Target, the C-terminal domain of a heat-inducible transcription repressor HrcA from the Microgenomates group: MSVADEVAVKDKIWEYRQEVDKLLREATKTLAEKTKMLALTATSDGDLYYAGAANILDMPEFYDYNLTHHLLATLDTPEFWWNLLEHDTDVFDIMLGDEIDPKVLLSQCGFVYEKFKSPHVSGAIGVVGPSRLNYPVVIPFVRYMGGLIGEFTSSW

Starting design, a 66-residue minibinder: NNDDDDDDSRERLFKMLVLMFGRFAKEMLENGFDEEDIREMAENIAEAAGVPVDEAYSGLKAVINQ

Co-folded model of the target and the binder:
Amino acid sequence: MSVADEVAVKDKIWEYRQEVDKLLREATKTLAEKTKMLALTATSDGDLYYAGAANILDMPEFYDYNLTHHLLATLDTPEFWWNLLEHDTDVFDIMLGDEIDPKVLLSQCGFVYEKFKSPHVSGAIGVVGPSRLNYPVVIPFVRYMGGLIGEFTSSW
Amino acid sequence: NNDDDDDDSRERLFKMLVLMFGRFAKEMLENGFDEEDIREMAENIAEAAGVPVDEAYSGLKAVINQ
């Protein structure tokens, strides 16, 4: 492979990464805006995208300072979300509080997510909210968005 | 010269976002994804791709109505 060929390949890879980054940001924002929940996308590369963190303040469960503090702290710890998801073999799941972190005050939270895998990115997209929410209402949005991410990042 | 490269990248990104999110919106209509959601999506795509909101909205509607 020539030096010119190596430069051309690296330029295309960089362009794909920029497009994937923007796609994941917009997908996360769309879920947060539609569901009125905290949406997040965690990738195997250790990236975390999130939107709608302020949405949790509209929920009575998060008037609890300790719950809110612990949830928000996970947004500064991207490896927390990927490590949680990496060990789960299911493509789609709903994790309730004990499964998220039984030792931390996240017991009142639920996380609905869909995994995606493609040549350019592996990860999961989902929403976090109180465990009492009507998760069947959000499931179609989460599952279809995850499927589209896998499809569109595979066809590049 | 750099503006030309940026414009090509923005156009590619715009077309990708419109197609993907238009398909999302189309499929989710039966799940309560409505006109307000489509307009909000258009605003976000317009900001991300650097295009007018009306252009993003028109693109989304074209995909939805296919």

The site is a largely helical face of the target. Leu23, Pro140, Phe141, Tyr144, Met145, Leu148, Ile149, Phe152 and Trp156 form a hydrophobic surface, bordered by Glu15, Glu19, Lys22, Glu26, Lys29, Glu33, Lys34 and Glu151. The binder lays its first helix along this surface, while the following loop and second helix reach the charged border. Every structure and binding outcome here is a prediction, with no measured affinity behind it. Each variant is compared with the parent, the best design up to that point.

L13F+N31D leaves predicted binding essentially unchanged. The binder's Leu13 rests against target Lys22, and the larger phenylalanine also reaches Glu19 and Trp156. In the loop, Asp31 keeps the asparagine's contact with target Phe141 but loses Pro140. The changes may offset each other, or neither may matter much, and the parent stays.

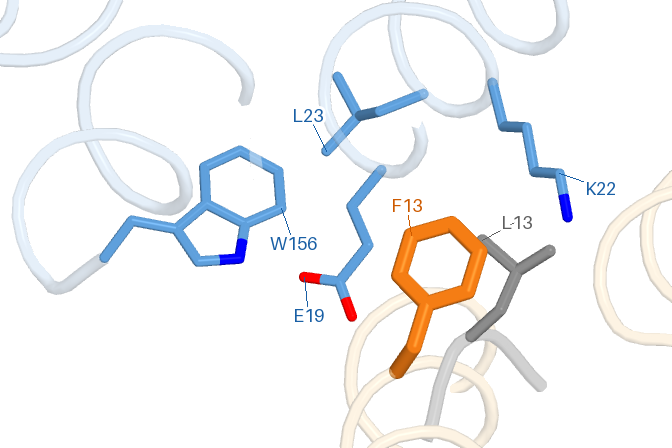
L13F beside target Glu19, Lys22, Leu23 and Trp156, with the old side chain gray, the new one orange and target residues blue. Dashes in these pictures mark polar contacts in a single prediction; the description keeps to bonds found in a majority of the models.

R12Y+F21Y is predicted to impair binding severely, and the variant has no reliable placement on the target. In the parent, Arg12 forms salt bridges with target Glu15 and Glu19, which tyrosine cannot replace. The binder's Phe21 lies against Glu26, Ala27 and Met145, where an added hydroxyl may find neither room nor a partner. Either substitution could be responsible.

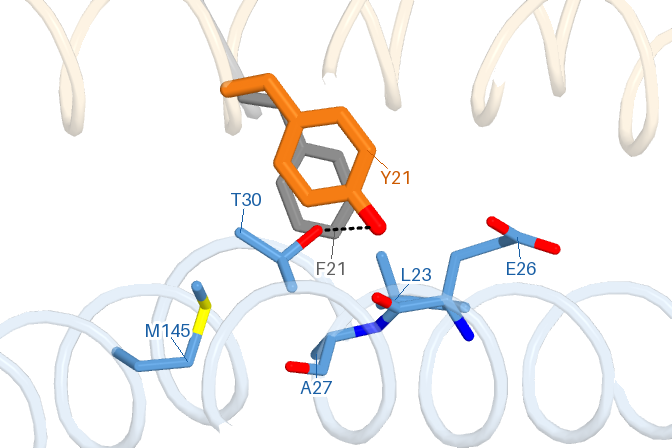
F21Y among target Leu23, Glu26, Ala27, Thr30 and Met145.

L19V+A48I gives a predicted loss. Val19 still meets target Phe152, and Ile48 adds Lys22 to the alanine's contact with Glu26. Elsewhere, the binder's Asn44 gains Glu26, but Leu13 loses Lys22 and Arg23 loses Phe152. The bulkier isoleucine may nudge the binder out of position, though valine is also a poorer helix former than leucine.

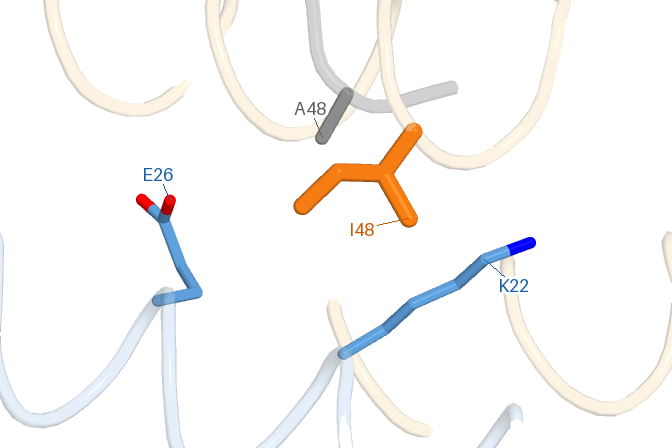
A48I next to target Lys22 and Glu26.

With E40D+N44T, the predicted loss is large. The shorter Asp40 no longer rests against target Glu33, yet keeps a negative charge close to it. Thr44 hydrogen-bonds to Glu26, whereas the asparagine bonds to Glu33, and binder Ala48 loses its hold on Glu26. The second helix seems to retain the repulsion from Glu33 while giving up its favorable contacts there.

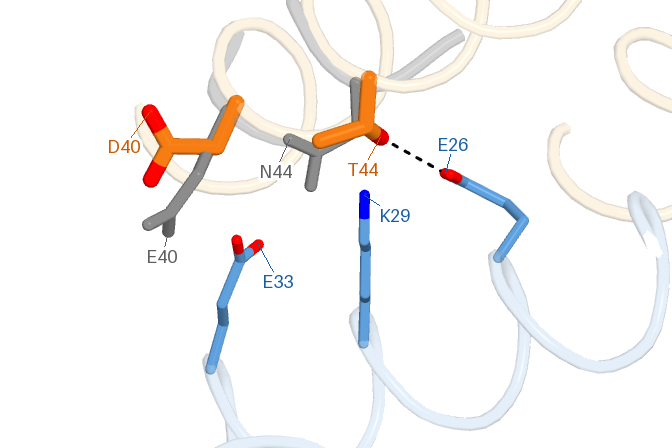
N44T and E40D near target Glu26, Lys29 and Glu33.

E40Q+I45Q is predicted to diminish binding sharply, leaving no trustworthy model of the complex. Gln40 removes a charge beside target Glu33, which should be harmless on chemical grounds. The parent's Ile45 only grazes Glu26, so its target contacts explain little. It may instead support the packing between the binder's helices, a job a polar glutamine would do poorly.

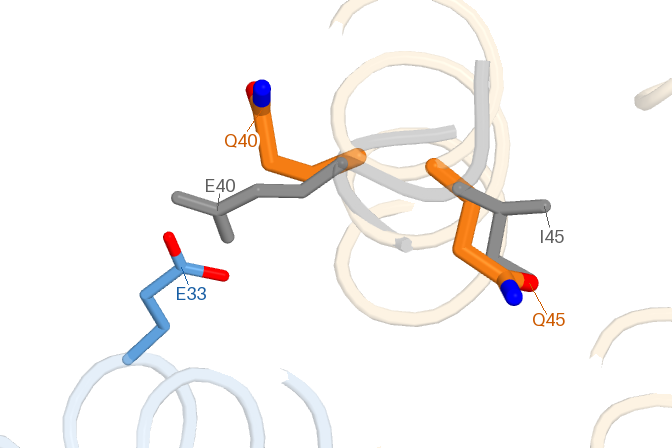
I45Q and E40Q, laid onto the parent's pose, with target Glu33.

M20Y+M28L also brings a large predicted loss, with no dependable binding position. The parent's Met20 sits among target Leu23, Leu148, Ile149 and Phe152, an oily pocket where burying a tyrosine hydroxyl would probably be costly. Binder Met28 spans Pro140, Phe141 and Tyr144, and a branched leucine may fit that surface less well. The two effects cannot be separated.

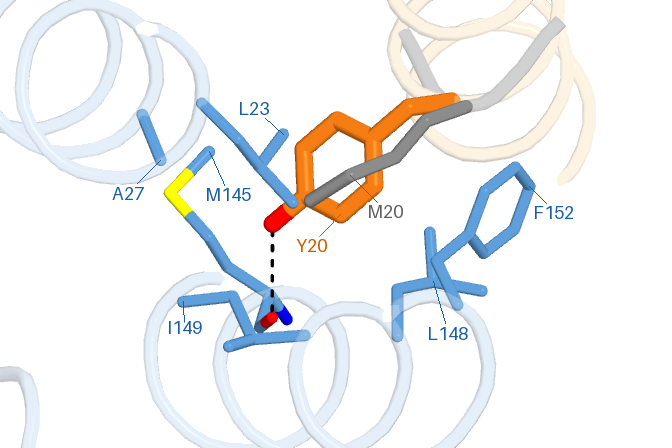
M20Y surrounded by target Leu23, Ala27, Met145, Leu148, Ile149 and Phe152.

R12N+I45H is predicted to impair binding heavily, and how this variant would dock is unclear. Asparagine lacks the charge and reach that let Arg12 pair with target Glu15 and Glu19. Histidine puts a polar ring in place of Ile45, again possibly disturbing the binder's own core. Both positions have now featured in two large losses, always alongside another substitution.

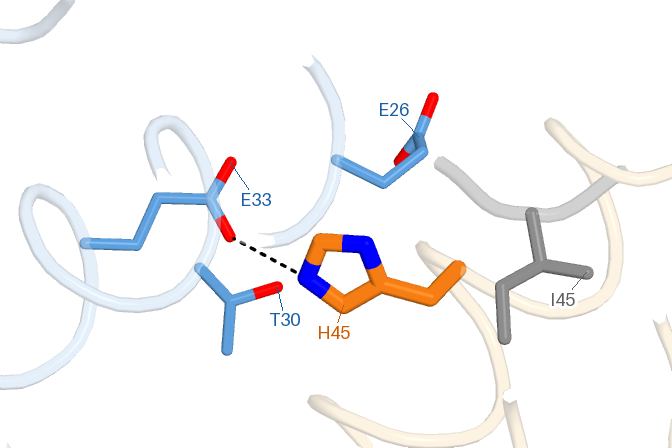
I45H near target Glu26, Thr30 and Glu33.

For F24N+F33Q, predicted binding falls steeply and no convincing complex emerges. The parent's Phe24 is central, touching target Thr30, Phe141, Tyr144, Met145 and Leu148, while Phe33 in the loop lies against Lys34 and Phe141. Amides cannot supply the same nonpolar surface. Position 24 is the stronger suspect, given how much of the site its ring covers.

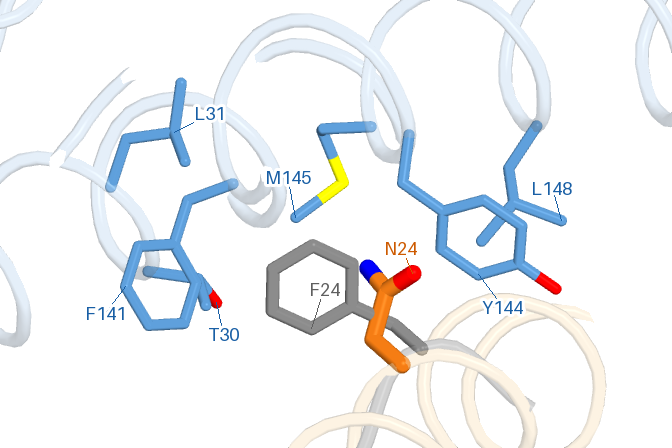
F24N, laid onto the parent's pose, with target Thr30, Leu31, Phe141, Tyr144, Met145 and Leu148.

R12E+L13R is predicted to diminish binding. Glu12 makes no lasting contact with the target, giving up the arginine's salt bridges to Glu15 and Glu19 and its contact with Tyr16. Arg13 forms its own bridge to Glu19 and still touches Lys22. Moving the positive charge along by a residue apparently does not make up for placing an acid near the target's glutamates.

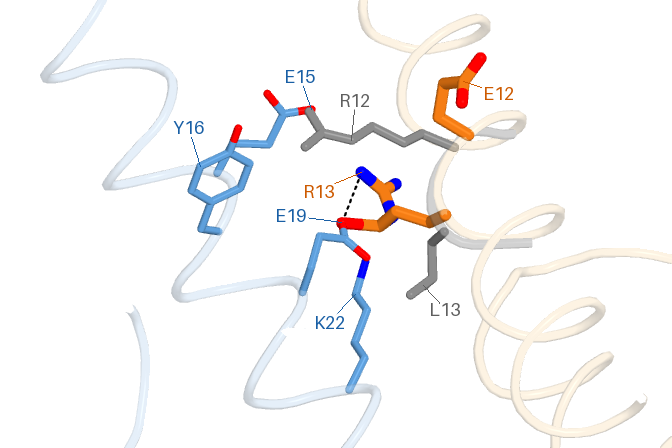
L13R and R12E beside target Glu15, Tyr16, Glu19 and Lys22.

L13E+M16V makes no appreciable difference to predicted binding. Glu13 turns the leucine's contact with target Lys22 into a salt bridge and also touches Glu19. Val16 is too short to do more than brush Leu23, Phe152 and Trp156, against which the methionine rests. The new ion pair may compensate for the looser packing, and the parent is kept.

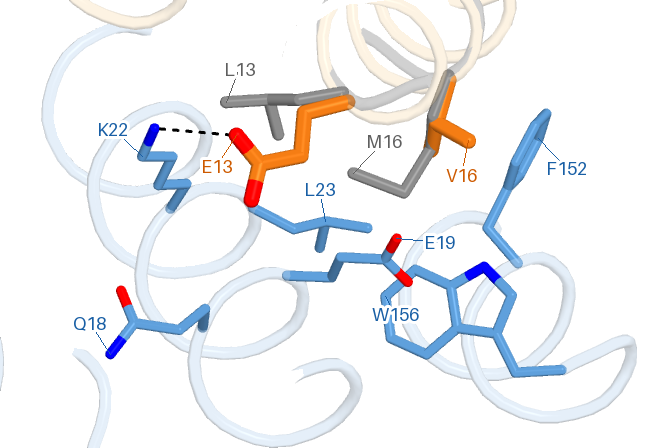
L13E and M16V with target Gln18, Glu19, Lys22, Leu23, Phe152 and Trp156.

N31Q+E40Q is predicted to boost binding, and this variant becomes the parent. Gln31 touches target Pro140 and Phe141, just as the asparagine does. Gln40 keeps the glutamate's contact with Glu33 without setting two negative charges together. That relief is the likeliest explanation, although Gln31 may contribute. Since E40Q is accommodated here, I45Q is the probable cause of the earlier loss with E40Q+I45Q.

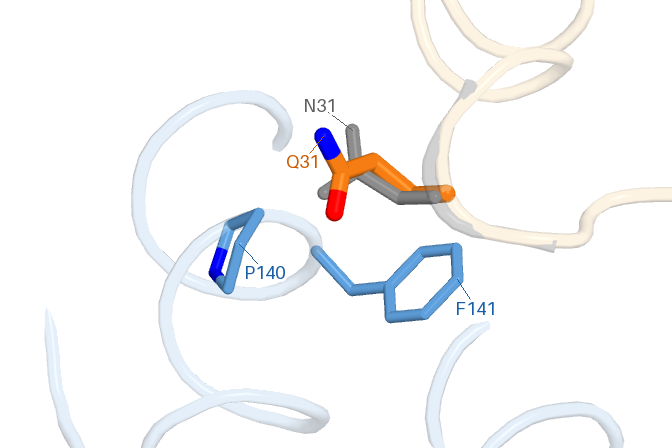
N31Q against target Pro140 and Phe141.

F24V+N44D produces a large predicted loss, and the binder's location becomes uncertain. Valine is hydrophobic, but probably too small to fill the space Phe24 occupies among target Phe141, Tyr144, Met145 and Leu148. Asp44 replaces a hydrogen-bond donor to Glu33 with a negative charge, recreating the kind of repulsion just removed at position 40. Both could hurt.

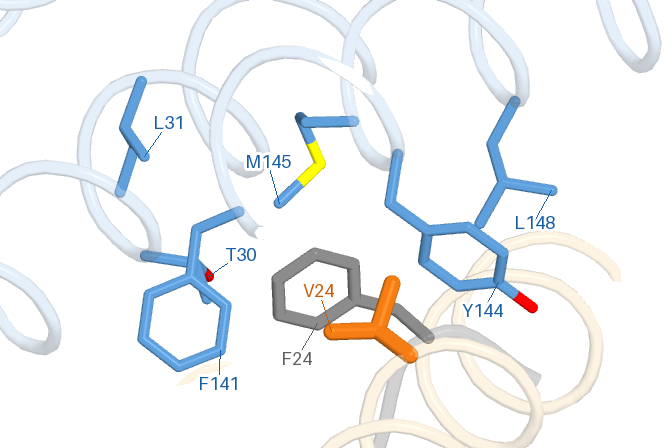
F24V among target Thr30, Leu31, Phe141, Tyr144, Met145 and Leu148.

M16L+M20F yields a predicted gain, and both substitutions pass into the new parent. Phe20 keeps the methionine's contacts with target Leu23, Leu148, Ile149 and Phe152 and adds Met145. Leu16 still touches Glu19 and Trp156, trading Leu23 for Phe152, while binder Phe24 loses Thr30. A fuller hydrophobic pocket plausibly explains the gain, though neither substitution is tried alone. The pocket evidently accepts a ring, so the trouble with M20Y+M28L more likely lies in the hydroxyl or in Leu28.

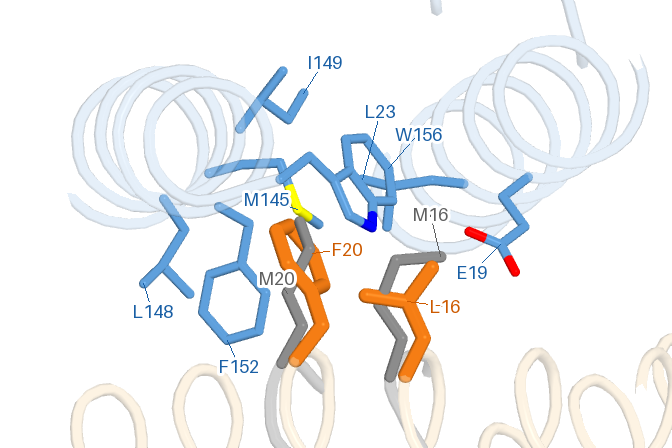
M20F and M16L with target Glu19, Leu23, Met145, Leu148, Ile149, Phe152 and Trp156.

L16M+G32E is predicted to impair binding. The restored Met16 touches target Leu23 and Phe152 but loses the leucine's contacts with Glu19 and Trp156. Glu32 preserves the backbone hydrogen bond to Lys34, although it may strain a turn suited to glycine. The result is consistent with a preference for leucine at position 16 without establishing it.

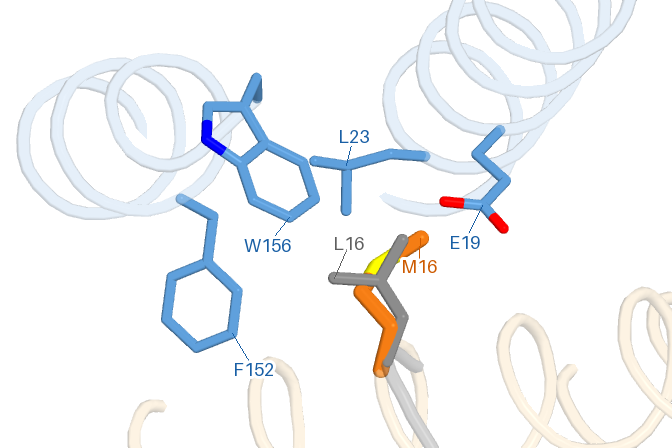
L16M near target Glu19, Leu23, Phe152 and Trp156.

Predicted binding holds steady with F33V+E47S, and the parent is retained. Val33 only skims target Lys34 and Phe141, where the phenylalanine sits firmly, and Ser47 gives up a marginal contact with Lys29. Meanwhile the binder's Leu17, Phe20 and Met41 pick up Glu26, Ala27 and Thr30, respectively. The interface seems able to resettle around a smaller hydrophobic residue at position 33.

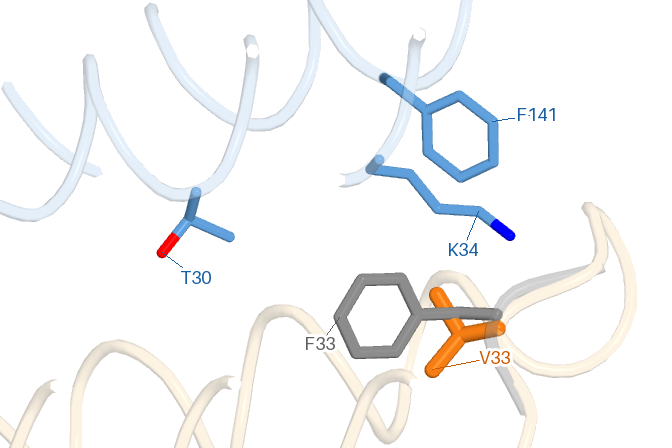
F33V beside target Thr30, Lys34 and Phe141.

R12V+F33E results in a predicted loss. Val12 cannot maintain the arginine's salt bridge to target Glu19, and binder Glu33 lets go of Lys34 and Phe141. The loop shifts too: Gln31 leaves Pro140 and Phe141, and Gly32 loses its backbone bond to Lys34. Binder Leu29 and Asp34 now engage Lys34, and Asn44 bonds to Lys29, but these new contacts appear insufficient to compensate.

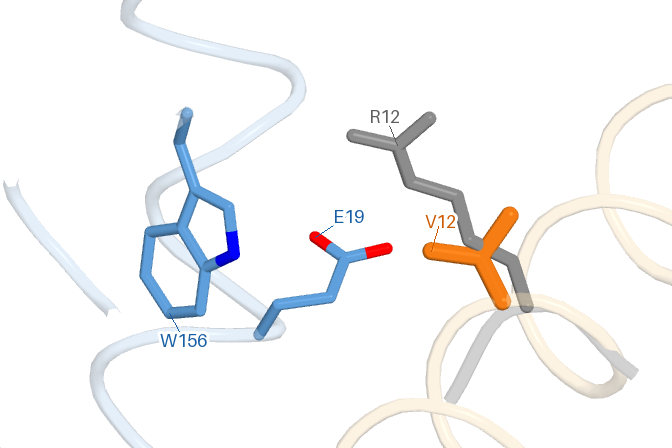
R12V near target Glu19 and Trp156.

The best design overall carries M16L+M20F+N31Q+E40Q. It is predicted to improve binding over the start, and its interface is modelled with confidence.

Final design: NNDDDDDDSRERLFKLLVLFFGRFAKEMLEQGFDEEDIRQMAENIAEAAGVPVDEAYSGLKAVINQ

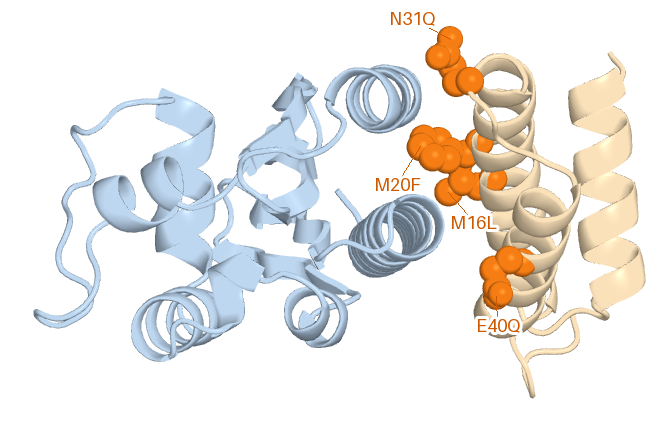
The whole final complex, with the target pale blue, the binder pale orange and side chains that differ from the start as orange spheres.

The predictions favor a broad hydrophobic face on the binder's first helix. Phe20 fills the pocket around target Leu23, Met145 and Ile149, Phe21 lies beside Ala27, and Phe24 covers Phe141, Tyr144 and Leu148. Leu16 and Leu19 extend this face to Phe152, with Leu16 also reaching Trp156, and Met28 carries it to Pro140. Variants with a hydroxyl on the ring at position 20 or 21, or a small residue at 24, all show large predicted losses, though each carries a second substitution.

At the border, the predictions favor complementary charge: binder Arg12 against target Glu19, with Arg23 to Glu151 and Asp37 to Lys34 as untested salt bridges. Every variant lacking Arg12 fares worse. Facing target Glu33, the neutral amides Gln40 and Asn44 appear preferable to acids. The loop is best left with Gln31, Gly32 and a nonpolar residue at 33, where valine is tolerated. Position 13 looks fairly permissive, whereas polar replacements for Ile45 and extra bulk at Ala48 are best avoided.